# Fitting a nanobody to a bacterial YCII-related domain

This site asks a binder to handle several kinds of chemistry at once: a strand with backbone groups available for hydrogen bonding, a nonpolar patch beside it, and charged side chains around the rim. The target is a bacterial YCII-related domain-containing protein, and the binder is a 121-residue nanobody. All structures and binding effects here are computed estimates that experiments would have to confirm.

Target sequence: MYVAVLYETVEDFLQRRAPLRAEHLALVEQWHQEGRLVWAGAFEPADGALLIFRVNAVSEVEDFIRNDPYVRHGLIPAYRVRKWNVVVGGAEAGP

Starting nanobody: QVQLQESGGGLEQPGGSLRLSCATSGVTGRIIEIGWYRQAPGKQRELVATFSPHKPPDYADFVEGRFTISRDNAKNTVYLQMNGLRPEDTAVYYCHAAVLNEATGLFRFYWGQGTQVTVSS

Predicted complex (target, then binder):
């Protein structure tokens, strides 16, 4: 199943994430190599970010969020989690 | 406003004990997870222990059975009982909560200001 996570980011996110970015990208790369994270990126302007997961259960996404250094260090004050029905694109696009 | 207030930190000797408290107030949503993180100087913030509803508490491996998380719902307080303290447990301990606003679907994280735990070498 596909799951969208929308992060809200702090006002000076791009500056404050700099010392945490290597650890964050290592987590992102790990999940991407495992086929669980499809896309991740900050918006422009960077007042939020979108992460698209391909997982077997929504609870897997919570594990990512819990281990994200951006979350641990207070750069992500809030987030949403939405199941996402892909119609076009993705390996499992359909109804 | 959700407020998390830690207390109970201090100076202790190796093998000693401390009890940390986190009083919660202003919660209008559903607490999805609540517990403790710590950050030692020059290290990343790391999980110590958490509750989630309907699950056993989750503990980091370094706890090795020495710490126990508990909750007093009547007092809206979460505790961390820390036994067998070691110098490497020296850190600022933060209360942390994730709260779901069911009307909006928004999950929001809250952090306390932290309480210092120091274990002499």
């Amino acid at each position: 199943m596909y799951v969208a996570v929308l992060y809200e980011t702090v006002e000076d996110f791009l500056q404050r994430r700099a010392p945490l970015r290597a650890e964050h990208l290592a987590l992102v790369e790990q999940w991407h190599q495992e086929g669980r994270l499809v896309w991740a990126g900050a918006f422009e302007p960077a007042d939020g970010a979108l992460l698209i997961f391909r997982v077997n259960a929504v609870s897997e996404v919570e594990d990512f969020i819990r281990n994200d250094p951006y979350v641990r260090h207070g750069l992500i004050p809030a987030y949403r989690v939405r199941k996402w029905n892909v119609v076009v694109g993705g390996a499992e696009a359909g109804p | 406003q959700v407020q998390l207030q830690e207390s109970g930190g201090g100076l202790e000797q190796p093998g000693g004990s401390l009890r940390l408290s986190c009083a919660t107030s202003g919660v209008t949503g559903r607490i999805i997870e609540i517990g403790w993180y710590r950050q030692a100087p020059g290290k990343q913030r790391e999980l110590v222990a958490t509750f989630s509803p309907h699950k056993p508490p989750d503990y980091a491996d370094f706890v090795e059975g020495r710490f126990t998380i508990s909750r007093d719902n009547a007092k809206n307080t979460v505790y961390l009982q820390m036994n067998g303290l070691r110098p490497e447990d020296t850190a600022v301990y933060y209360c942390h909560a994730a709260v779901l606003n069911e009307a909006t679907g928004l999950f929001r994280f809250y952090w306390g200001q932290g309480t210092q735990v120091t274990v002499s070498s």

Residues are numbered sequentially along each chain, without an antibody numbering scheme.

In the starting design, the binder's CDR3 runs along the target's strand. Its Thr104, Phe107 and Phe109 make backbone hydrogen bonds with the target's Arg80, Tyr79 and Pro77, respectively. Elsewhere, the binder's Glu33 forms a salt bridge with the target's Arg66, and its Tyr37 rests against the target's Arg72. Every substitution is made in the binder and judged against the current lead, which at first is this starting design.

## CDR3 and the target's strand

What effect do L106Y and F109W together have on affinity for the target?

Predicted affinity falls sharply. In the current lead, Leu106 lies against the target's Ala78 and Arg80, while Phe109 covers its Val71, Ile76, Pro77 and Tyr79. With larger aromatic side chains at both positions, the binder has no reliable modelled placement. Crowding is a plausible cause, but neither substitution can be singled out.

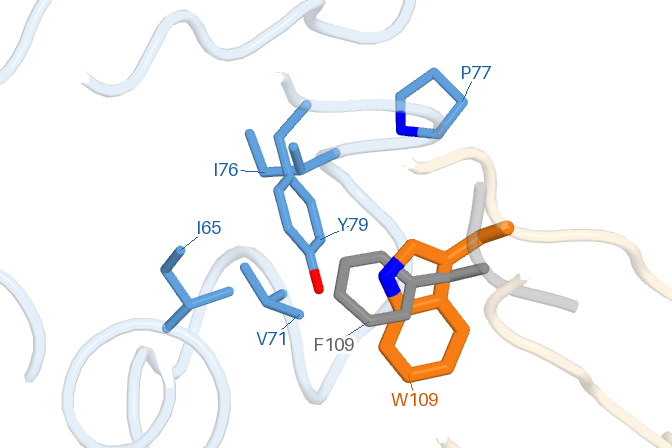
F109W beside the target's Ile65, Val71, Ile76, Pro77 and Tyr79, with the old side chain gray, the new one orange and target residues blue. Throughout, dashed lines are the polar contacts of just the one model drawn; some don't hold up in repeat predictions, and the text doesn't count them.

Would you expect E33D with F107L to loosen the binder's hold?

Yes, the predicted hold is much looser. Aspartate keeps the charge of Glu33 but has less reach toward the target's Arg66, and leucine removes the ring that Phe107 sets against the target's Tyr79. No dependable complex emerges, so this design cannot show which contact gives way.

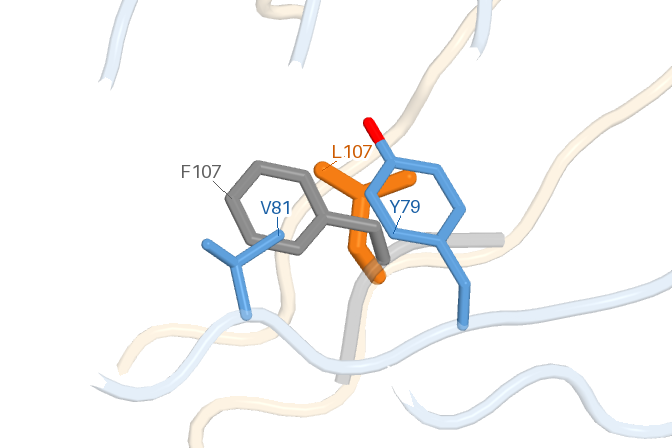
F107L near the target's Tyr79 and Val81, with the variant laid onto the earlier design's pose.

Do L106R and F109N leave the binder binding better or worse than the current lead?

Far worse, by prediction, and its position on the target becomes uncertain. Arg106 brings positive charge to a spot beside the target's Arg80, while Asn109 offers a small polar amide where a ring covered Val71 and Ile76. Either mismatch could be responsible.

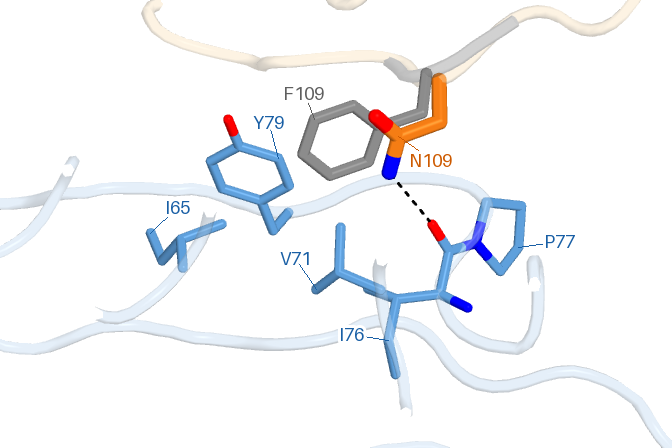
F109N with the target's Ile65, Val71, Ile76, Pro77 and Tyr79.

Is F107L on its own favourable or unfavourable for binding?

It is computed to be strongly unfavourable, again with no trustworthy placement. F107L is therefore enough to produce the kind of loss seen when it accompanied E33D. Leucine is hydrophobic and can make the same backbone bond, so the flat shape of Phe107 probably matters beside the target's Tyr79.

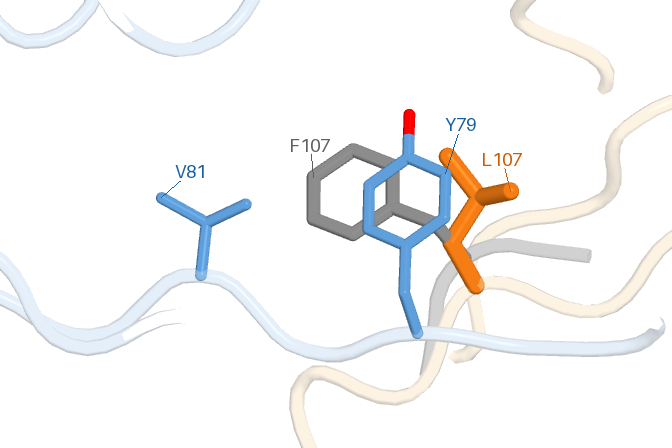
F107L alongside the target's Tyr79 and Val81.

Might the F107Y design bind the target more poorly?

No, predicted binding is similar. Tyr107 keeps both the backbone bond and the side-chain contact with the target's Tyr79, and also reaches Val81. This supports the idea that a ring suits the position, but the added contact brings no clear benefit and the starting design remains the current lead.

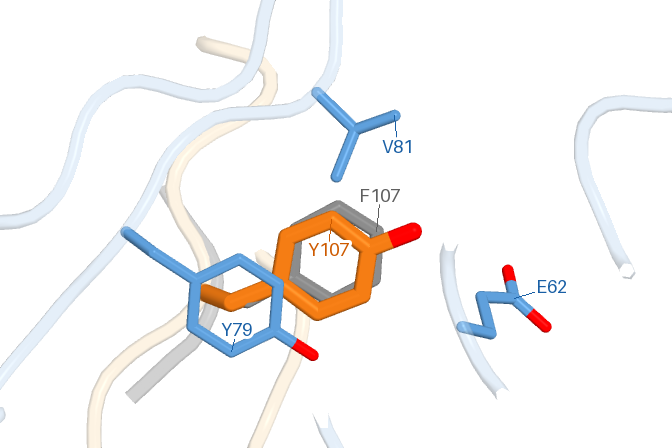
F107Y among the target's Glu62, Tyr79 and Val81.

## CDR2, CDR3 and the target's helices

How does affinity respond to D58I combined with F107H?

Predicted affinity increases. His107 preserves both interactions with the target's Tyr79 using a smaller, more polar ring. In CDR2, Asp58 had no lasting contact, whereas Ile58 grazes the target's Arg66. The binder's framework Arg45 also gains a backbone hydrogen bond to the target's Arg72 and a contact with His73. The credit cannot be divided between the substitutions, and both pass into the new current lead.

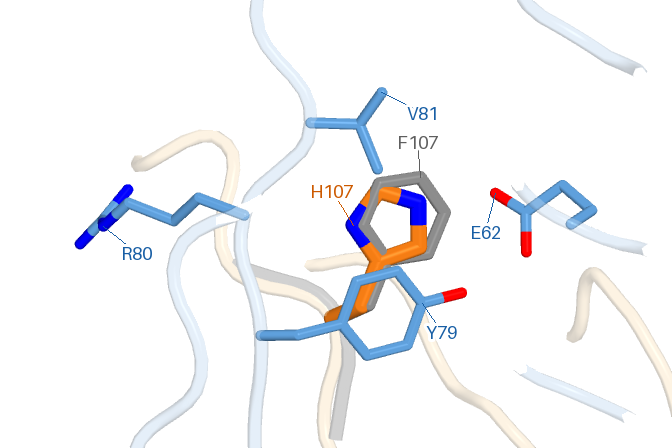
F107H with the target's Glu62, Tyr79, Arg80 and Val81.

Would you expect S52V to weaken the binder's grip?

No, the modelled grip is about the same. Ser52 makes no steady contact, and Val52 only brushes the target's Arg66. The binder's Glu33 comes near the like-charged Glu62 of the target, and the binder's Arg45 and Phe109 lose contacts with His73 and Pro77, respectively. These shifts have little net effect, and the current lead keeps serine.

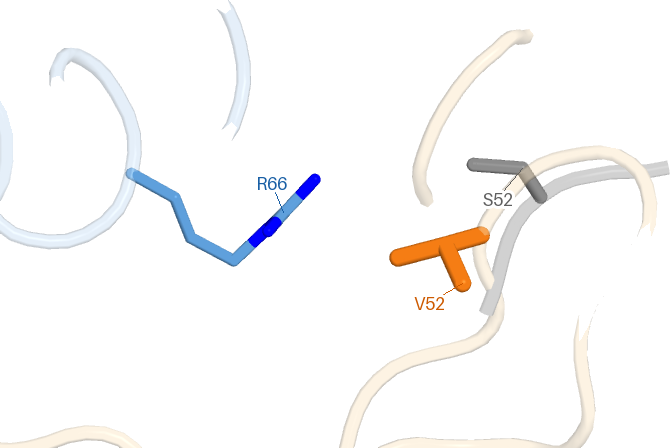
S52V next to the target's Arg66.

With F109E, does the binder hold the target more firmly or less firmly than the current lead does?

Much less firmly, the prediction suggests. In the current lead, Phe109 touches the target's Ile65, Val71, Ile76, Pro77 and Tyr79. Glu109 retains only the Pro77 interactions from this set, although it adds a salt bridge to the target's Arg66. The binder's Arg45 also lets go of Arg72 and His73, and its Leu106 leaves Ala78. An exposed salt bridge seems poor compensation for uncovering a nonpolar patch.

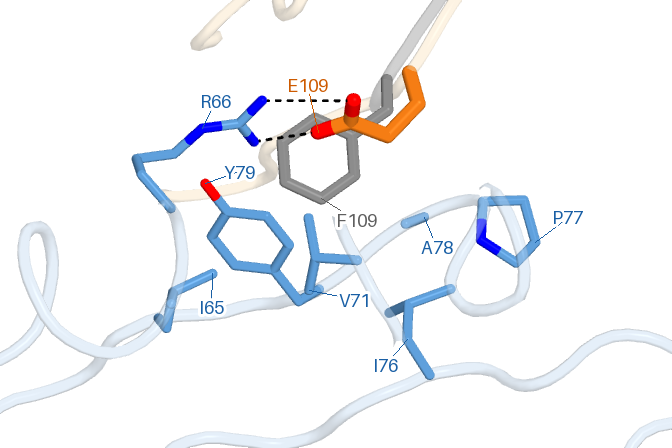
F109E amid the target's Ile65, Arg66, Val71, Ile76, Pro77 and Tyr79.

Is the pairing of I32V and I58E favourable or unfavourable?

The prediction is unfavourable. Val32 in CDR1 loses the faint contact that Ile32 makes with the target's Tyr79. Glu58, like Ile58, merely skims the target's Arg66 and forms no salt bridge despite its opposite charge. The binder's Arg45 also loses its contact with His73. These small changes do not identify which substitution causes the decline.

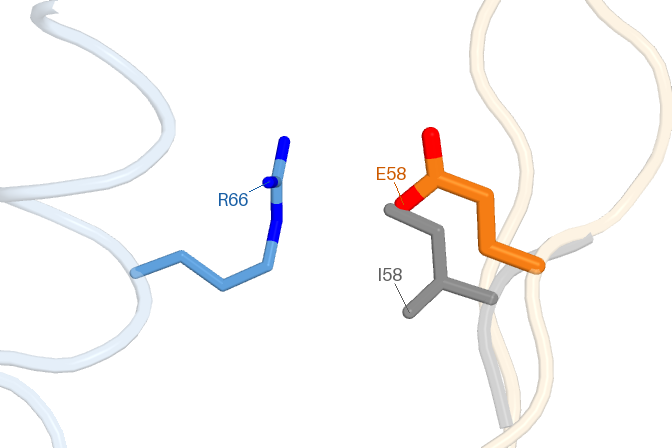
I58E near the target's Arg66.

## The tip of CDR3 and its surroundings

Might a design carrying I32T and L106S bind more poorly?

No, binding is expected to be similar. Thr32 gives up the light touch on the target's Tyr79, and Ser106 keeps Arg80 but no longer reaches Ala78. The binder's Arg108 gains a salt bridge with the target's Glu8. Gains and losses may be cancelling, and neither substitution is carried forward from this design.

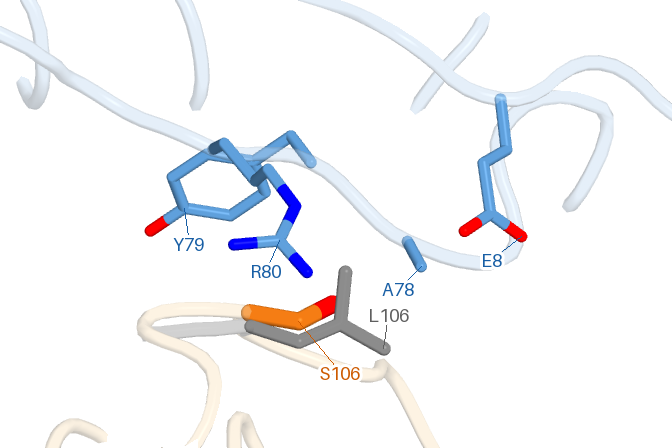
L106S with the target's Glu8, Ala78, Tyr79 and Arg80.

What do G105W and H107W do to affinity?

Computed affinity drops steeply, and the binder finds no convincing position. In the current lead, Gly105 passes lightly over the target's Tyr79 and Arg80, and His107 sits directly against Tyr79. Two bulky indoles may not fit there, or the loop may need glycine's flexibility. The pair does not reveal whether either tryptophan would be tolerated alone.

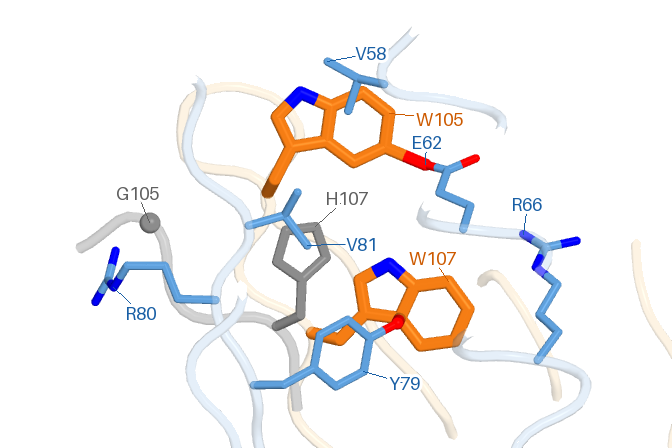
H107W and G105W with the target's Val58, Glu62, Arg66, Tyr79, Arg80 and Val81.

Would you expect T50S together with G105A to loosen the hold?

Yes, it loosens in the prediction. Ser50 loses the marginal contact of Thr50 with the target's Arg66, while Ala105 grazes Tyr79 and Arg80 much as glycine does. Farther away, the binder's Arg45 and Trp111 both lose interactions with the target's Arg72. A small shift in how the framework sits could explain the result, though its origin is unclear.

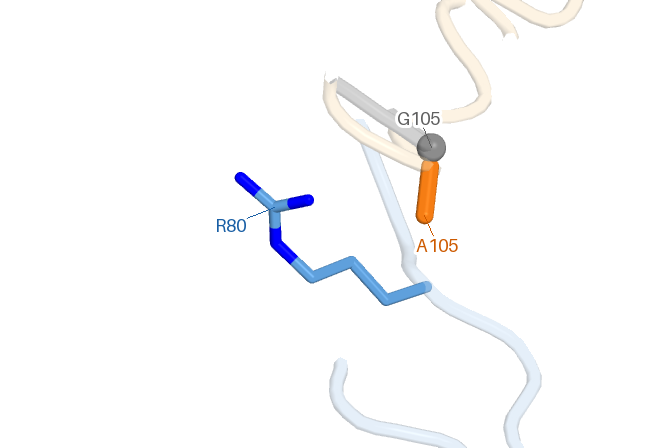
G105A beside the target's Arg80.

Do L106D and H107I leave binding better or worse than in the current lead?

Much worse, according to the prediction. Asp106 trades leucine's nonpolar contacts for a salt bridge with the target's Arg80, and the binder's Arg108 pairs with the target's Glu8. Ile107 keeps both interactions with Tyr79, while the binder's Arg45 loses its bond to Arg72. The contacts alone hardly explain so large a loss. Removing the ring at 107 is a reasonable suspect given F107L, but Asp106 may contribute.

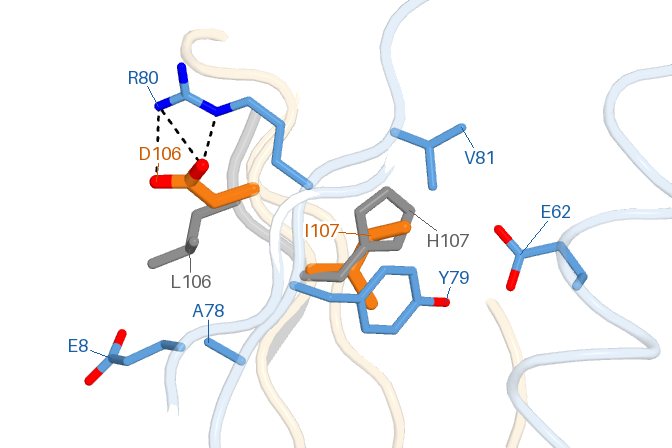
H107I and L106D with the target's Glu8, Glu62, Ala78, Tyr79, Arg80 and Val81.

## The patch around Pro77 and the rim of the interface

Is L106V with F109Y favourable or unfavourable for binding?

It is predicted to be unfavourable. The shorter Val106 touches the target's Arg80 but misses Ala78. Tyr109 keeps the backbone bond to Pro77 and still meets Val71 and Tyr79, but loses the side-chain contacts with Ile65, Ile76 and Pro77. Its hydroxyl may sit awkwardly on this nonpolar surface, although the valine could share the blame.

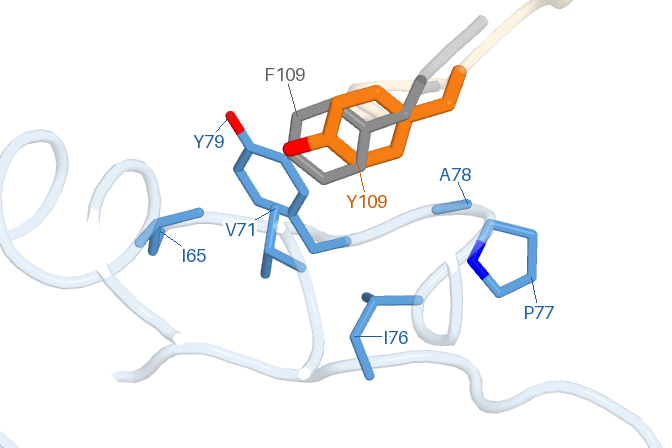
F109Y with the target's Ile65, Val71, Ile76, Pro77, Ala78 and Tyr79.

Might S52V combined with F109L give poorer binding?

No, this design is expected to bind better, and it becomes the current lead with both substitutions. Leu109 keeps the backbone bond to the target's Pro77 and nestles against Pro77 and Tyr79, giving up Ile65, Val71 and Ile76. Val52 again brushes Arg66, the binder's Glu33 nears the target's Glu62, and its Arg108 leaves Ala78.

Because S52V alone was neutral, the gain points to leucine, by itself or in concert with valine. The reduced contacts do not explain it, but a compact nonpolar side chain may let the loop settle more comfortably.

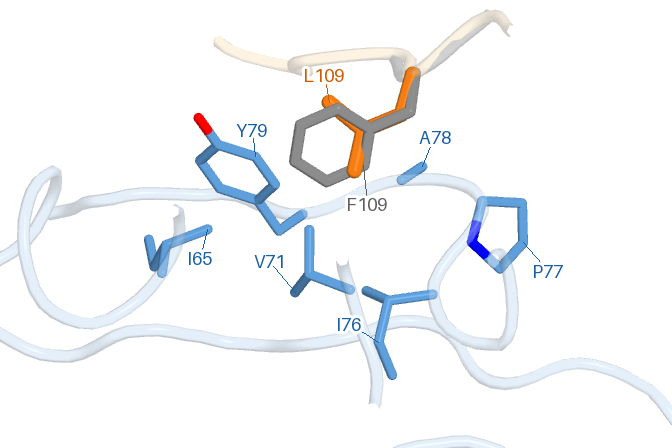
F109L with the target's Ile65, Val71, Ile76, Pro77, Ala78 and Tyr79.

What effect does I32T alone have on affinity?

Modelled affinity rises, and Thr32 joins the current lead. The only change in contacts is the loss of the faint touch between Ile32 and the target's Tyr79, which leaves the gain unexplained. Threonine may suit the shape or solvent exposure of CDR1. Its earlier neutral showing came alongside L106S and in a different background, either of which could have hidden a benefit.

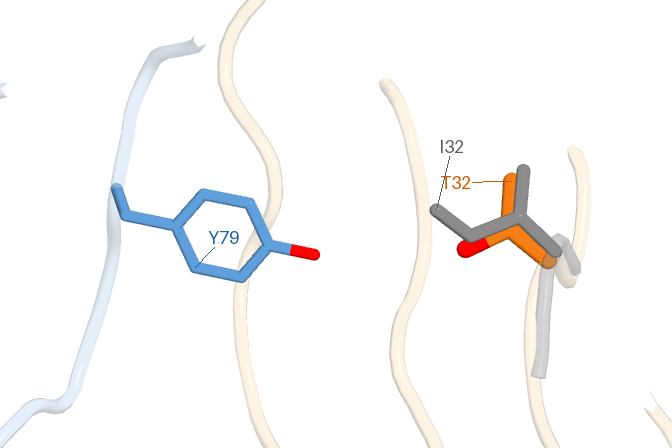
I32T near the target's Tyr79.

Would you expect K55R with G105S to slacken the binder's hold?

No, the computed hold is essentially unchanged. Lys55 has no steady partner, whereas Arg55 forms a salt bridge with the target's Asp63 but also approaches the positive Arg66. Ser105 extends glycine's light contacts to the target's Val81 and Arg82, and the binder's Gln44 gains a hydrogen bond to Arg72. Attraction and repulsion may offset each other, and the current lead stays as it is.

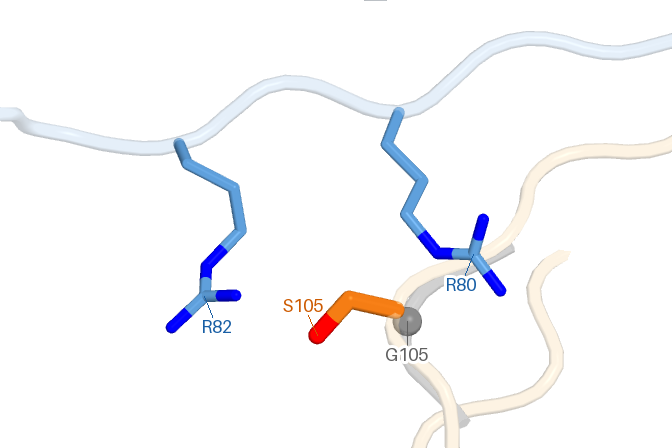
G105S beside the target's Arg80 and Arg82.

Do H107V and L109P leave the binder binding better or worse?

Predicted binding is worse. Val107 retains the interactions with the target's Tyr79, though without a ring. Pro109 has no backbone NH to donate, loses the hydrogen bond to the target's Pro77 and only skims the patch. The binder's Ile58 also leaves Arg66, and new contacts from its Gln44 to Glu23 and its Arg108 to Ala78 do not make up the difference. Disturbed strand pairing is a likely contributor, though the two substitutions are not separated.

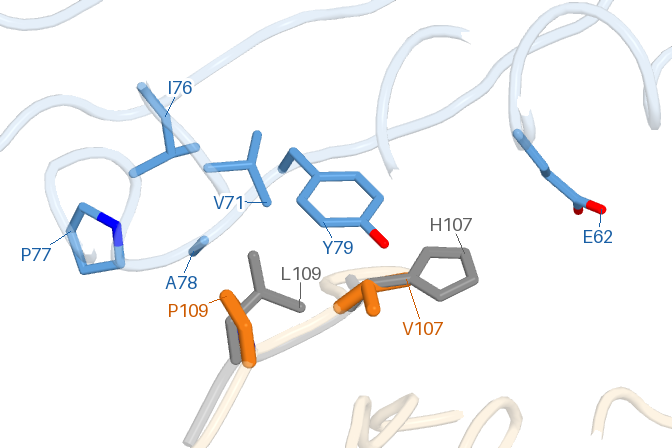
L109P and H107V with the target's Glu62, Val71, Ile76, Pro77, Ala78 and Tyr79.

## The whole interface

The best design overall carries I32T, S52V, D58I, F107H and F109L. It is predicted to bind far better than the starting nanobody, and its interface is modelled with confidence.

Final nanobody: QVQLQESGGGLEQPGGSLRLSCATSGVTGRITEIGWYRQAPGKQRELVATFVPHKPPIYADFVEGRFTISRDNAKNTVYLQMNGLRPEDTAVYYCHAAVLNEATGLHRLYWGQGTQVTVSS

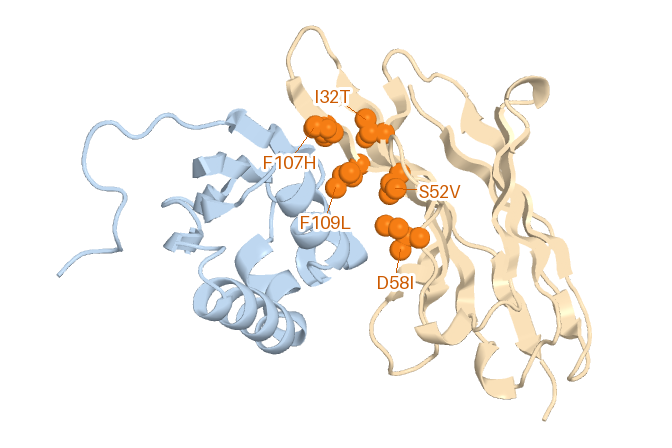
The final complex, with the target pale blue, the binder pale orange and the side chains that differ from the start shown as orange spheres.

The predictions favour a CDR3 that pairs with the target's backbone, through binder positions 104, 107 and 109 bonding to Arg80, Tyr79 and Pro77. Position 107 does best with a single flat ring: histidine, phenylalanine or tyrosine. Position 109 favours a moderately sized nonpolar side chain with a free backbone NH, leucine in the best design. Leu106 covers the target's Ala78 and Arg80, and small residues are the safer choice at 105.

Around this core, the favoured design keeps the binder's Glu33 paired with the target's Arg66, with Ile58 against the same arginine and threonine at 32. Its framework residues Tyr37, Gln44, Arg45 and Trp111 hold the target's stretch from Arg72 to Gly74.

The predictions argue against aliphatic side chains at 107 and against charge at 109. Designs with tryptophan in this part of CDR3, or with asparagine, tyrosine or proline at 109, also fare poorly, though each includes a second substitution. Extra salt bridges bring no predicted gain in any design here, so preserving the backbone pairing and the fit beside Tyr79 and Pro77 comes first.